Binder substitutions and their predicted effects against PqqD

The target is coenzyme PQQ synthesis protein D (PqqD) from Cytobacillus firmus.

Target sequence: MESLRKETKIQINDDVYISRNDHNQLIILNLNTSMYFGLDSVGAVFWEYIKKHENVNAIINQLIQHFNVGEPIIRKDLENLVTQLKNKELVKIVN

Starting binder sequence: SASESPEDREWRVSYRASPEGAERLREIARELQEIEAASGEPLSNEEKSRRIIRVLAEAAKRGELDELFGASAMNPAERRAYEFLKNFLLEKAR

A model of the two together, with the target as the first chain:
């Protein structure tokens, strides 16, 4: 599991393509690797904040506000998701 | 609640397309490049995403996804992720 520092940035890889349905679920596809990743509605919110915010600190603060859930839970979920996204070559971690 | 412990949360992890499916995805990428060359302008990521999903949704409608993704060889976790993808694409095909 990736340990994420507050200044760390998470960048989406270049050949990543996304589709969203009416239930706020996502499919994320990397055409270069032929790998795909599905996200339910909670995961979709995490993805949008990863895409939108500059660093892990900003992402966590927004997720806490959105879900009204404490930082330790948000941090563990974010680290787990980012680890899986990195392993599927959908994001990279920039320290 | 928004989330659970990392050991309890499954993000609907998906697997790689079969070798045949990967070739089909590369064909889609080449078709997008040809469209860009003909127009003289790059397509946006959003437009490329719509075109890729349309091709896959049509394949789903034709019953072709299982072969494209090698469904018969999937373990249970891969199958759960694939079923998510398949249902997603069938909705898009409507």

Every structure and binding outcome here comes from computation, not from experiment.

Is the Pro6Leu+Ala81Leu+Leu85Met variant predicted to bind better or worse than the starting binder? Worse, so the start remains the running best. Binder loop position 6 trades the target's Lys76 for Phe46 and Asp77. In the fourth helix, Leu81 rests against target Tyr36 and Met85 keeps leucine's partners, while binder Phe88 and Lys92 lose touch with target Gln25 and Asn21, respectively. No single substitution can be blamed.

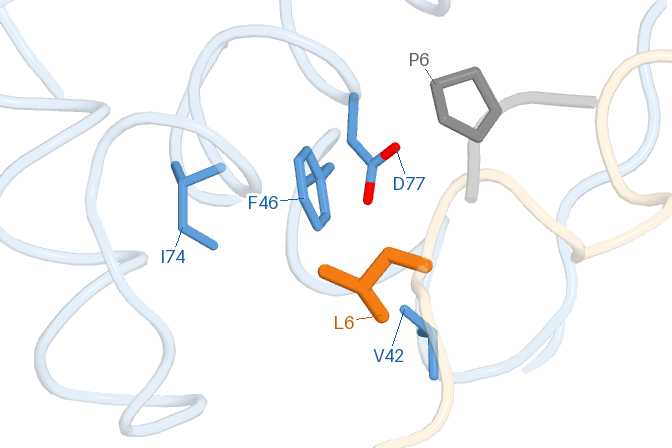
Pro6Leu near target Val42, Phe46, Ile74 and Asp77, with the old binder laid onto the new pose, the old side chain gray, the new one orange and target residues blue. These views use one predicted model apiece and draw its polar contacts as dashes; the text goes by what most predictions agree on, which may be fewer bonds.

Does Ser14Leu raise predicted affinity, reduce it or leave it alone? It reduces it. Serine, on the binder's strand, only grazes the target's Tyr36, Phe37 and Lys88, whereas leucine packs against Tyr36. That added contact does not explain the decline.

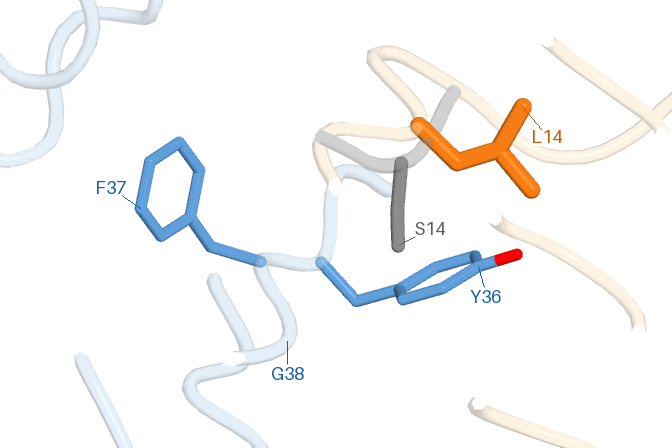
Ser14Leu with target Tyr36, Phe37 and Gly38.

Should we expect Ser49Ala to boost binding? No, a decline is predicted. This serine in the binder's second helix hydrogen-bonds to the backbone of target Ile18. Alanine, lacking the hydroxyl, simply rests on target Tyr17, and binder Asn45 also loses its bond to the backbone of target Val16. Losing both bonds together may be the cost.

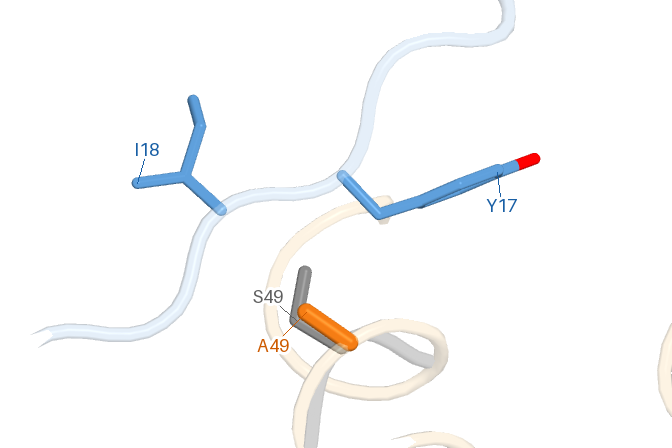
Ser49Ala with target Tyr17 and Ile18.

Would Ala2Glu give us a better binder than we have now? No, a predicted equivalent, so it is not kept. Alanine, near the binder's N-terminus, only brushes the target's Val42, and glutamate finds no lasting partner. Little seems to be gained or lost.

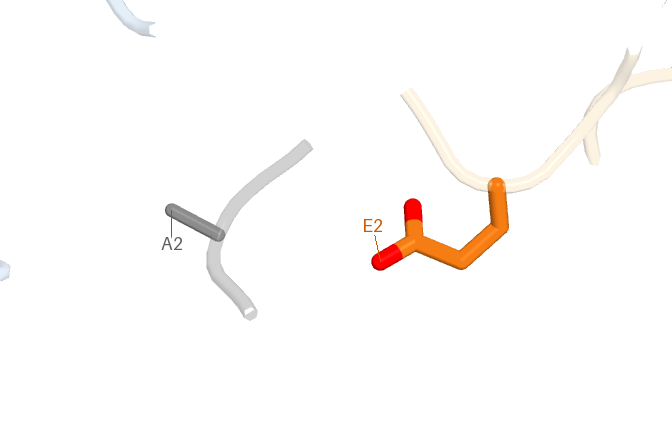
Ala2Glu, with the old binder laid onto the new pose and no target residue close enough to draw.

Is binding lost with Arg9Met+Tyr82Trp+Phe84Ser? Yes, predicted binding declines sharply. Binder Met9 settles against the target's Val42, Phe46 and Asp77, and Trp82 against its Tyr36. But Ser84 gives up phenylalanine's packing on target Gln25, Ile27 and Gly38, and binder Glu91 and Lys92, further along the fourth helix, let go of target Asn21. Removing the ring is a plausible cause, though it is not tested alone.

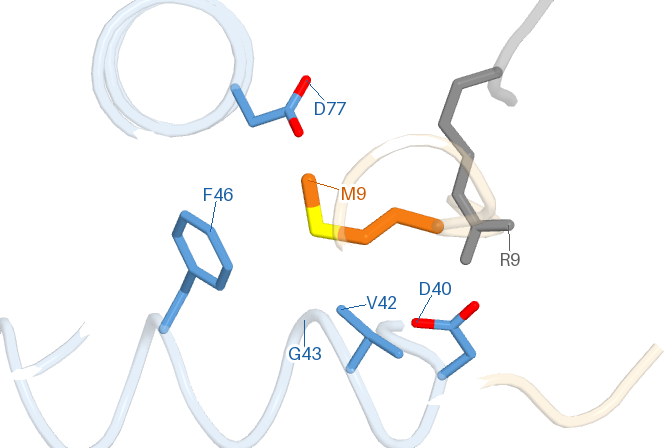
Arg9Met near target Asp40, Val42, Phe46 and Asp77, with the old binder laid onto the new pose.

Is the Phe88Tyr variant expected to bind better or worse than the running best? Far worse. Phenylalanine in the binder's fourth helix nestles among the target's Ser19, Arg20, Asn21, Gln25, Leu26 and Ile27. Tyrosine adds hydrogen bonds to Ser19 and the Arg20 backbone but loses Gln25 and Leu26. Accommodating the hydroxyl probably pulls the ring out of a snug fit.

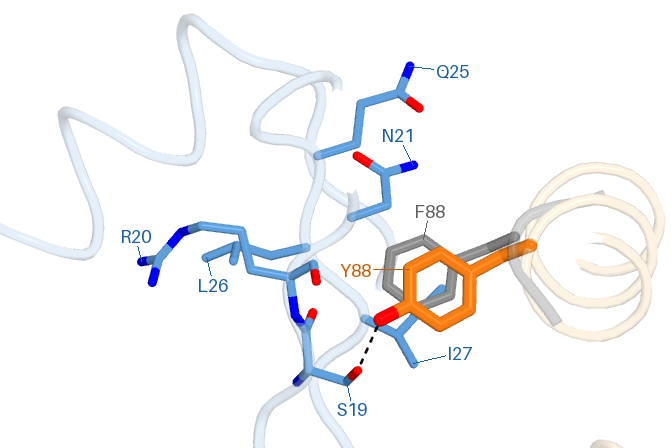
Phe88Tyr with target Ser19, Arg20, Asn21, Gln25, Leu26 and Ile27.

Is Arg54Lys affinity-enhancing, affinity-reducing or neutral? Neutral in the prediction, and the running best stands. Both side chains are positively charged, and neither reaches the target consistently from this spot in the binder's second helix.

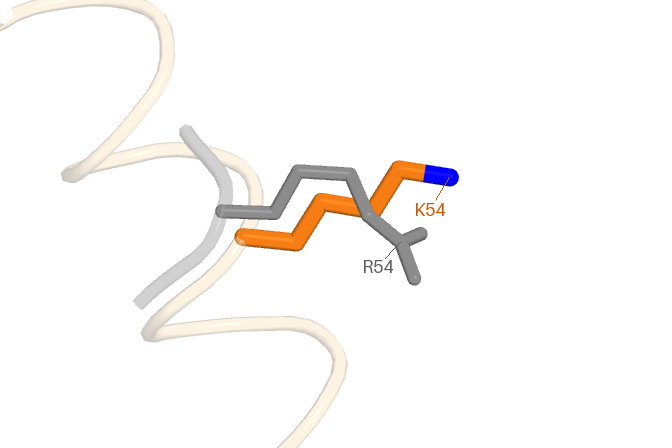
Arg54Lys, with no target residue close enough to draw.

Should we expect a boost from Ala2Leu+Tyr15Leu+Ala29Lys? Yes, a boost is predicted, and this variant becomes the running best. All three positions previously made only glancing contact. Leu2 now lies on a hydrophobic patch of the target's Val42, Phe46, Phe67 and Val69, and its backbone hydrogen-bonds to target Asp77. Leu15 packs against target Tyr36 and pairs with its backbone, as strands do in a sheet. Lys29, in the binder's first helix, forms a salt bridge with target Asp15. Binder Val13 also gains a backbone bond to target Gly38. Each substitution looks chemically suitable, but the credit belongs to the group.

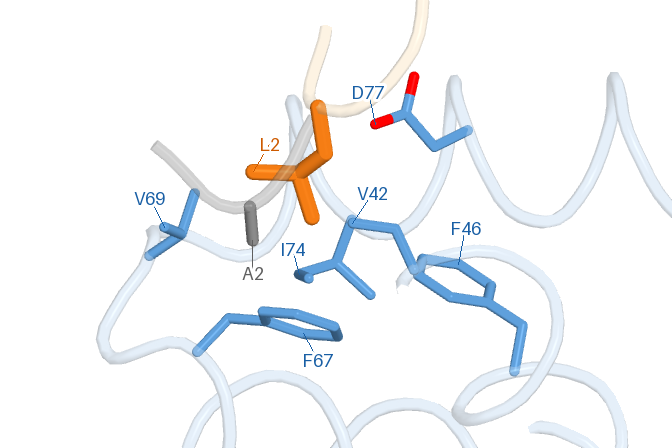
Ala2Leu with target Val42, Phe46, Phe67, Val69 and Asp77.

Would Val13Tyr give us a better binder? Yes, a better one is predicted, and it is carried forward. Tyrosine keeps this strand position's backbone bond to the target's Gly38 and adds packing against it. Glycine has no side chain, which may leave room for a flat ring. Nearby, binder Trp11 gains a backbone bond to target Asp40, extending the pairing.

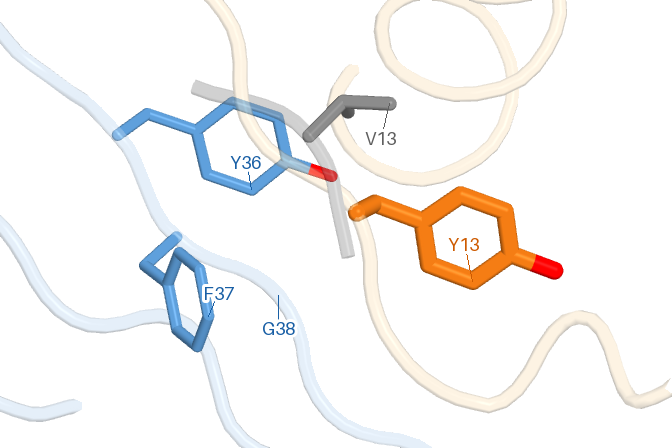
Val13Tyr with target Tyr36, Phe37 and Gly38.

Is binding lost with Phe88Tyr on this updated binder? Yes, predicted binding again falls steeply. Tyrosine hydrogen-bonds to the target's Ser19 but gives up packing on Arg20, Gln25 and Leu26, and binder Trp11 loses its backbone bond to target Asp40. In both backgrounds, new hydrogen bonding seems a poor exchange for phenylalanine's fit.

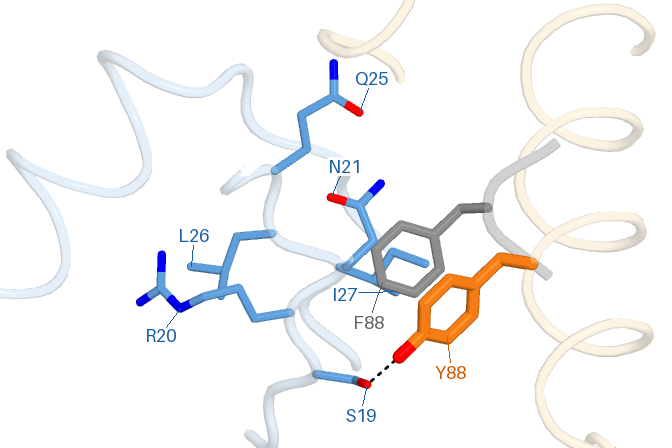
Phe88Tyr in the updated binder, with target Ser19, Arg20, Asn21, Gln25, Leu26 and Ile27.

Is the Ala81Ile variant predicted to bind better or worse than the running best? Far worse. The backbone of this fourth-helix alanine hydrogen-bonds to the target's Tyr36, while isoleucine holds no stable contact. Binder Trp11 also loses its bond to target Asp40, and binder Asp8 comes close to that like charge. A bulky side chain may prevent the helix from seating closely, which would also fit the earlier variant containing Ala81Leu.

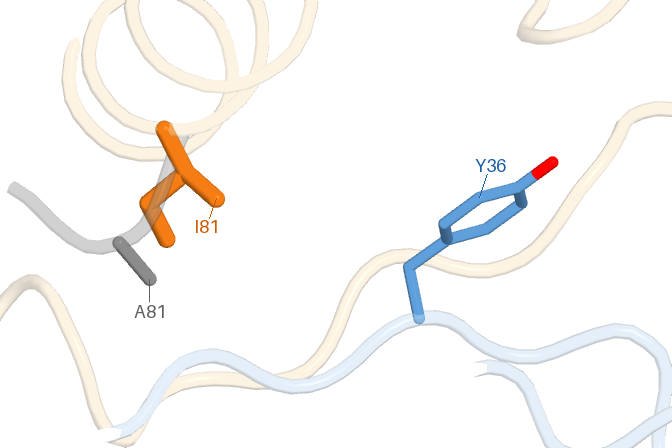
Ala81Ile with target Tyr36.

How does Arg12Gln classify, as enhancing, reducing or neutral? It enhances predicted affinity and joins the running best. Arginine, on the binder's strand, lies against the target's Leu39, Leu81 and Gln84. Glutamine packs on target Phe37 and Gln84 and hydrogen-bonds to Asn80, while binder Trp11 picks up target Phe46 and Asp77. The shorter, uncharged side chain may suit this partly hydrophobic surface and let the tryptophan settle.

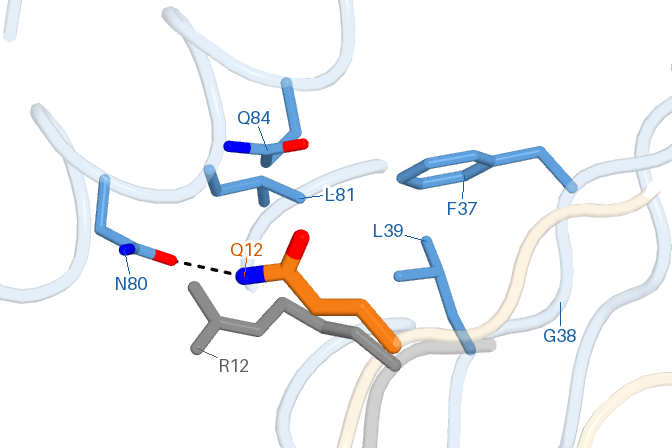
Arg12Gln with target Phe37, Leu39, Asn80, Leu81 and Gln84.

Should we expect Ser49Ala to boost binding in this background? No, predicted binding hardly changes, and serine stays. The bond to the target's Ile18 backbone disappears again, but packing on target Tyr17 survives, and binder Phe84 gains contacts with target Tyr36 and Asp40. The hydroxyl's value apparently depends on the rest of the interface.

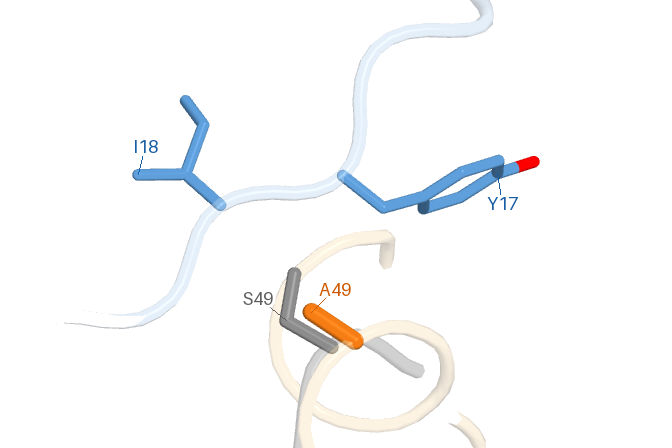
Ser49Ala in the updated binder, with target Tyr17 and Ile18.

Would Gln12Arg+Tyr13Ile+Leu15Phe give us a better binder? No, a much worse one is predicted. Phe15 keeps leucine's contacts with the target's Tyr36, but the backbone bond to target Gly38 shifts from binder position 13 to Arg12, and the bond to target Asn80 goes. Binder Trp11 loses target Asp40, Val42 and Phe46. The strand appears to slip, plausibly because both residues that brought gains alone are replaced.

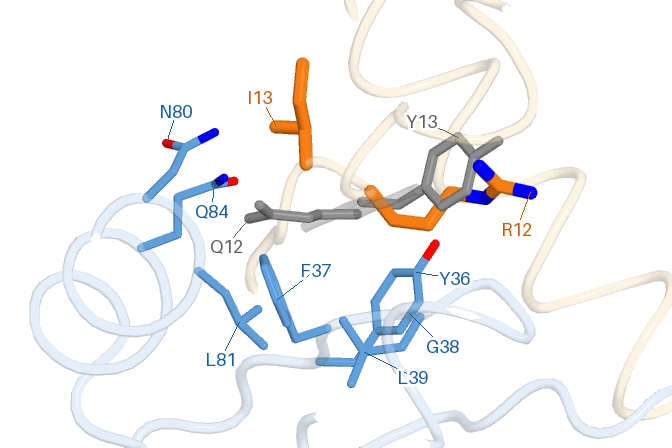
Gln12Arg and Tyr13Ile with target Tyr36, Phe37, Gly38, Asn80 and Gln84.

Is binding lost with Arg16Leu? No, predicted binding is preserved, though without a gain to carry forward. Arginine, at the end of the binder's strand, hydrogen-bonds to the backbone of the target's Thr33 and packs on Met35. Leucine drops the bond but lies against target Ser34 and Met35, apparently an even trade.

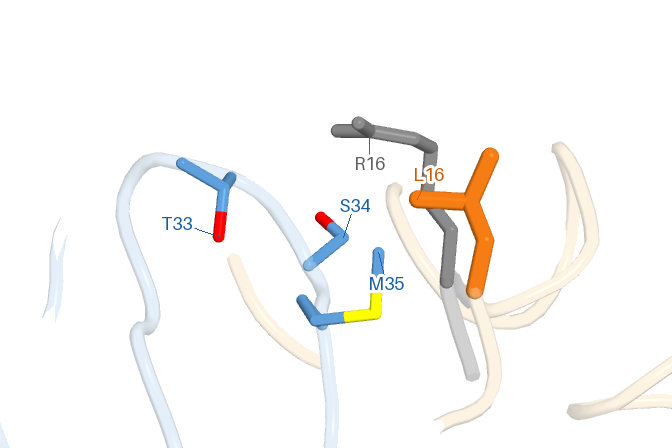
Arg16Leu with target Thr33, Ser34 and Met35.

Is the Trp11Phe variant expected to bind better or worse than the running best? Worse. Tryptophan, just before the binder's strand, pairs with the backbone of the target's Asp40 and covers Val42, Gly43, Phe46, Asp77 and Leu81. Phenylalanine moves to target Phe37, Leu39, Gln84, Leu85 and Leu90, and binder Gln12 loses its partners. The smaller ring seems unable to hold this segment in place.

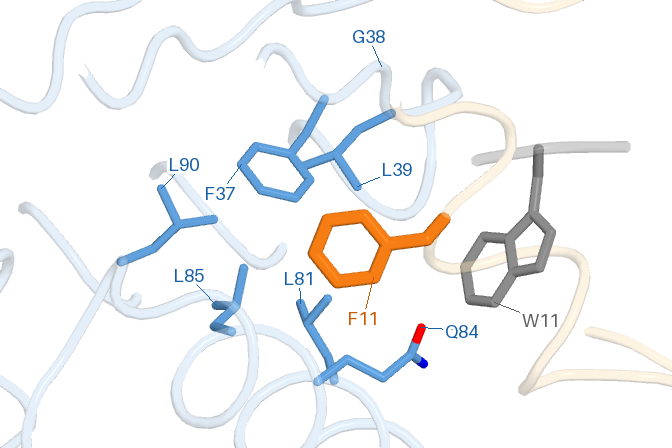
Trp11Phe near target Phe37, Leu39, Gln84, Leu85 and Leu90, with the old binder laid onto the new pose.

Does Leu89Lys raise predicted affinity, reduce it or leave it alone? It reduces it greatly. Leucine only skims the target's Ile27, and lysine makes no lasting contact. Yet binder Glu91 and Lys92 lose their hydrogen bonds to target Arg20, Asn21 and His23. The leucine may brace the binder's fourth helix, a job poorly suited to a charged side chain.

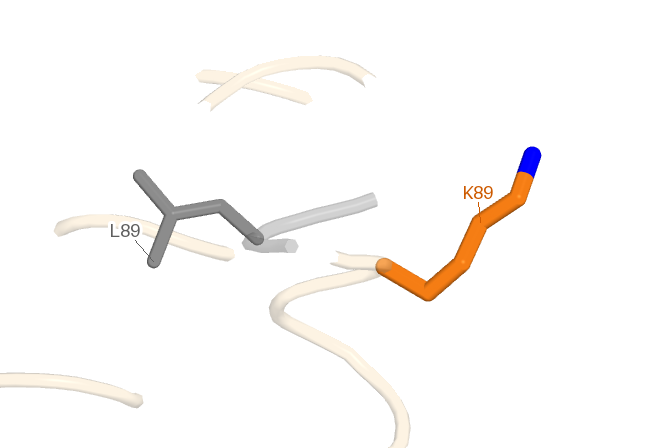
Leu89Lys, with the old binder laid onto the new pose and no target residue close enough to draw.

Should we expect Ala17His to boost binding? No, a large decline is predicted. Alanine, in the loop after the binder's strand, makes a backbone-to-backbone hydrogen bond with the target's Ser34. Histidine loses it and finds no replacement, perhaps because its ring is too large to allow that close approach.

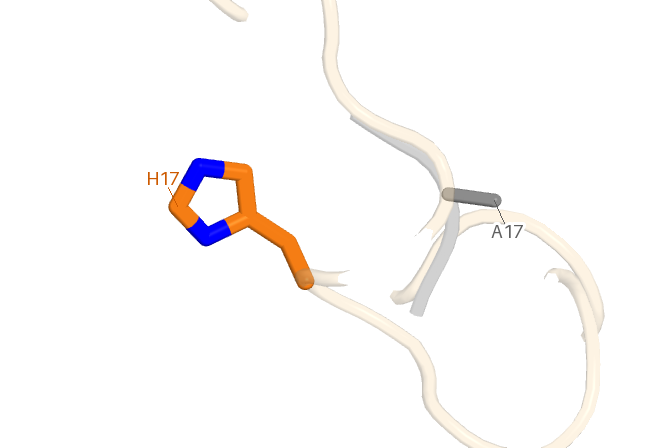
Ala17His, with the old binder laid onto the new pose and no target residue close enough to draw.

Would Leu15Gly give us a better binder? No, a predicted equivalent, so leucine stays. Glycine gives up side-chain packing on the target's Tyr36 but keeps the backbone bond, and binder Phe69 and Ala81 now pack on that tyrosine. Backbone pairing seems to matter more here than the side chain.

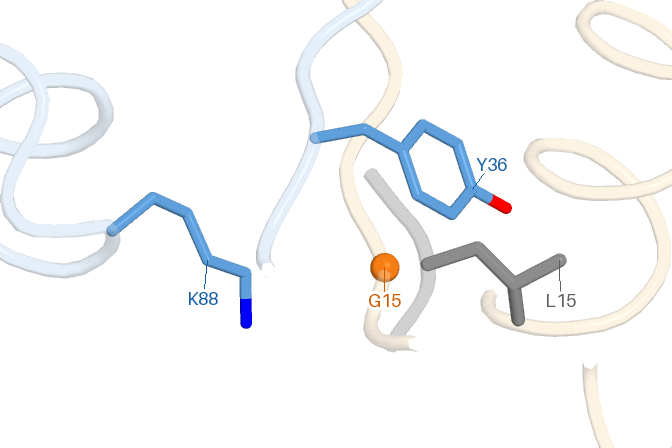
Leu15Gly with target Tyr36 and Lys88.

The best design overall carries Ala2Leu+Arg12Gln+Val13Tyr+Tyr15Leu+Ala29Lys. It is predicted to bind far better than the starting binder, with a confidently modelled interface.

Final binder sequence: SLSESPEDREWQYSLRASPEGAERLREIKRELQEIEAASGEPLSNEEKSRRIIRVLAEAAKRGELDELFGASAMNPAERRAYEFLKNFLLEKAR

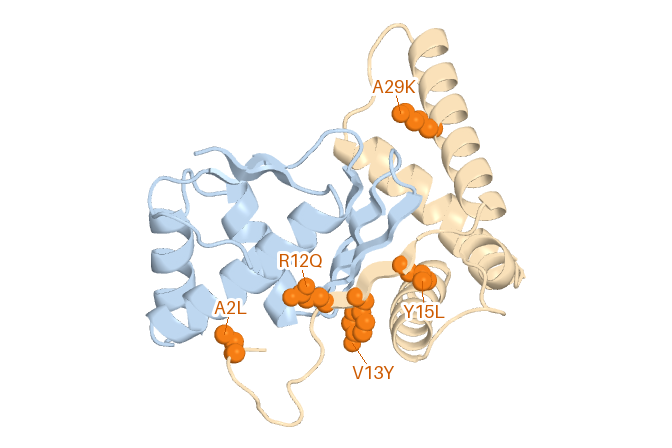
The whole final complex, with the target pale blue, the binder pale orange and side chains that differ from the start as orange spheres.

Against PqqD, the predictions favor a binder whose backbone pairs through positions 11, 13, 15 and 17 with the target's Asp40, Gly38, Tyr36 and Ser34. Along this stretch they prefer tryptophan at 11 to cover the surface around target Phe46, uncharged glutamine at 12 to reach target Asn80, tyrosine at 13, and small residues at 14 and 17. Binder positions 15 and 16 are more forgiving. Hydrophobic Leu2 by target Phe67 and positive Lys29 by target Asp15 are favored as part of a group.

In the binder's fourth helix, the predictions favor phenylalanine at 88 against the target's Ser19 to Ile27 segment, alanine at 81, leucine at 89 and, less certainly, phenylalanine at 84. The second helix rests on target Tyr17, where binder Ser49 is the safer choice. The changes to avoid are a hydroxyl on the ring at binder position 88, a smaller ring at 11, bulk at 14, 17 or 81, and a lysine at 89. A new contact is no guarantee of better predicted binding, especially when it displaces the strand pairing or an aromatic anchor.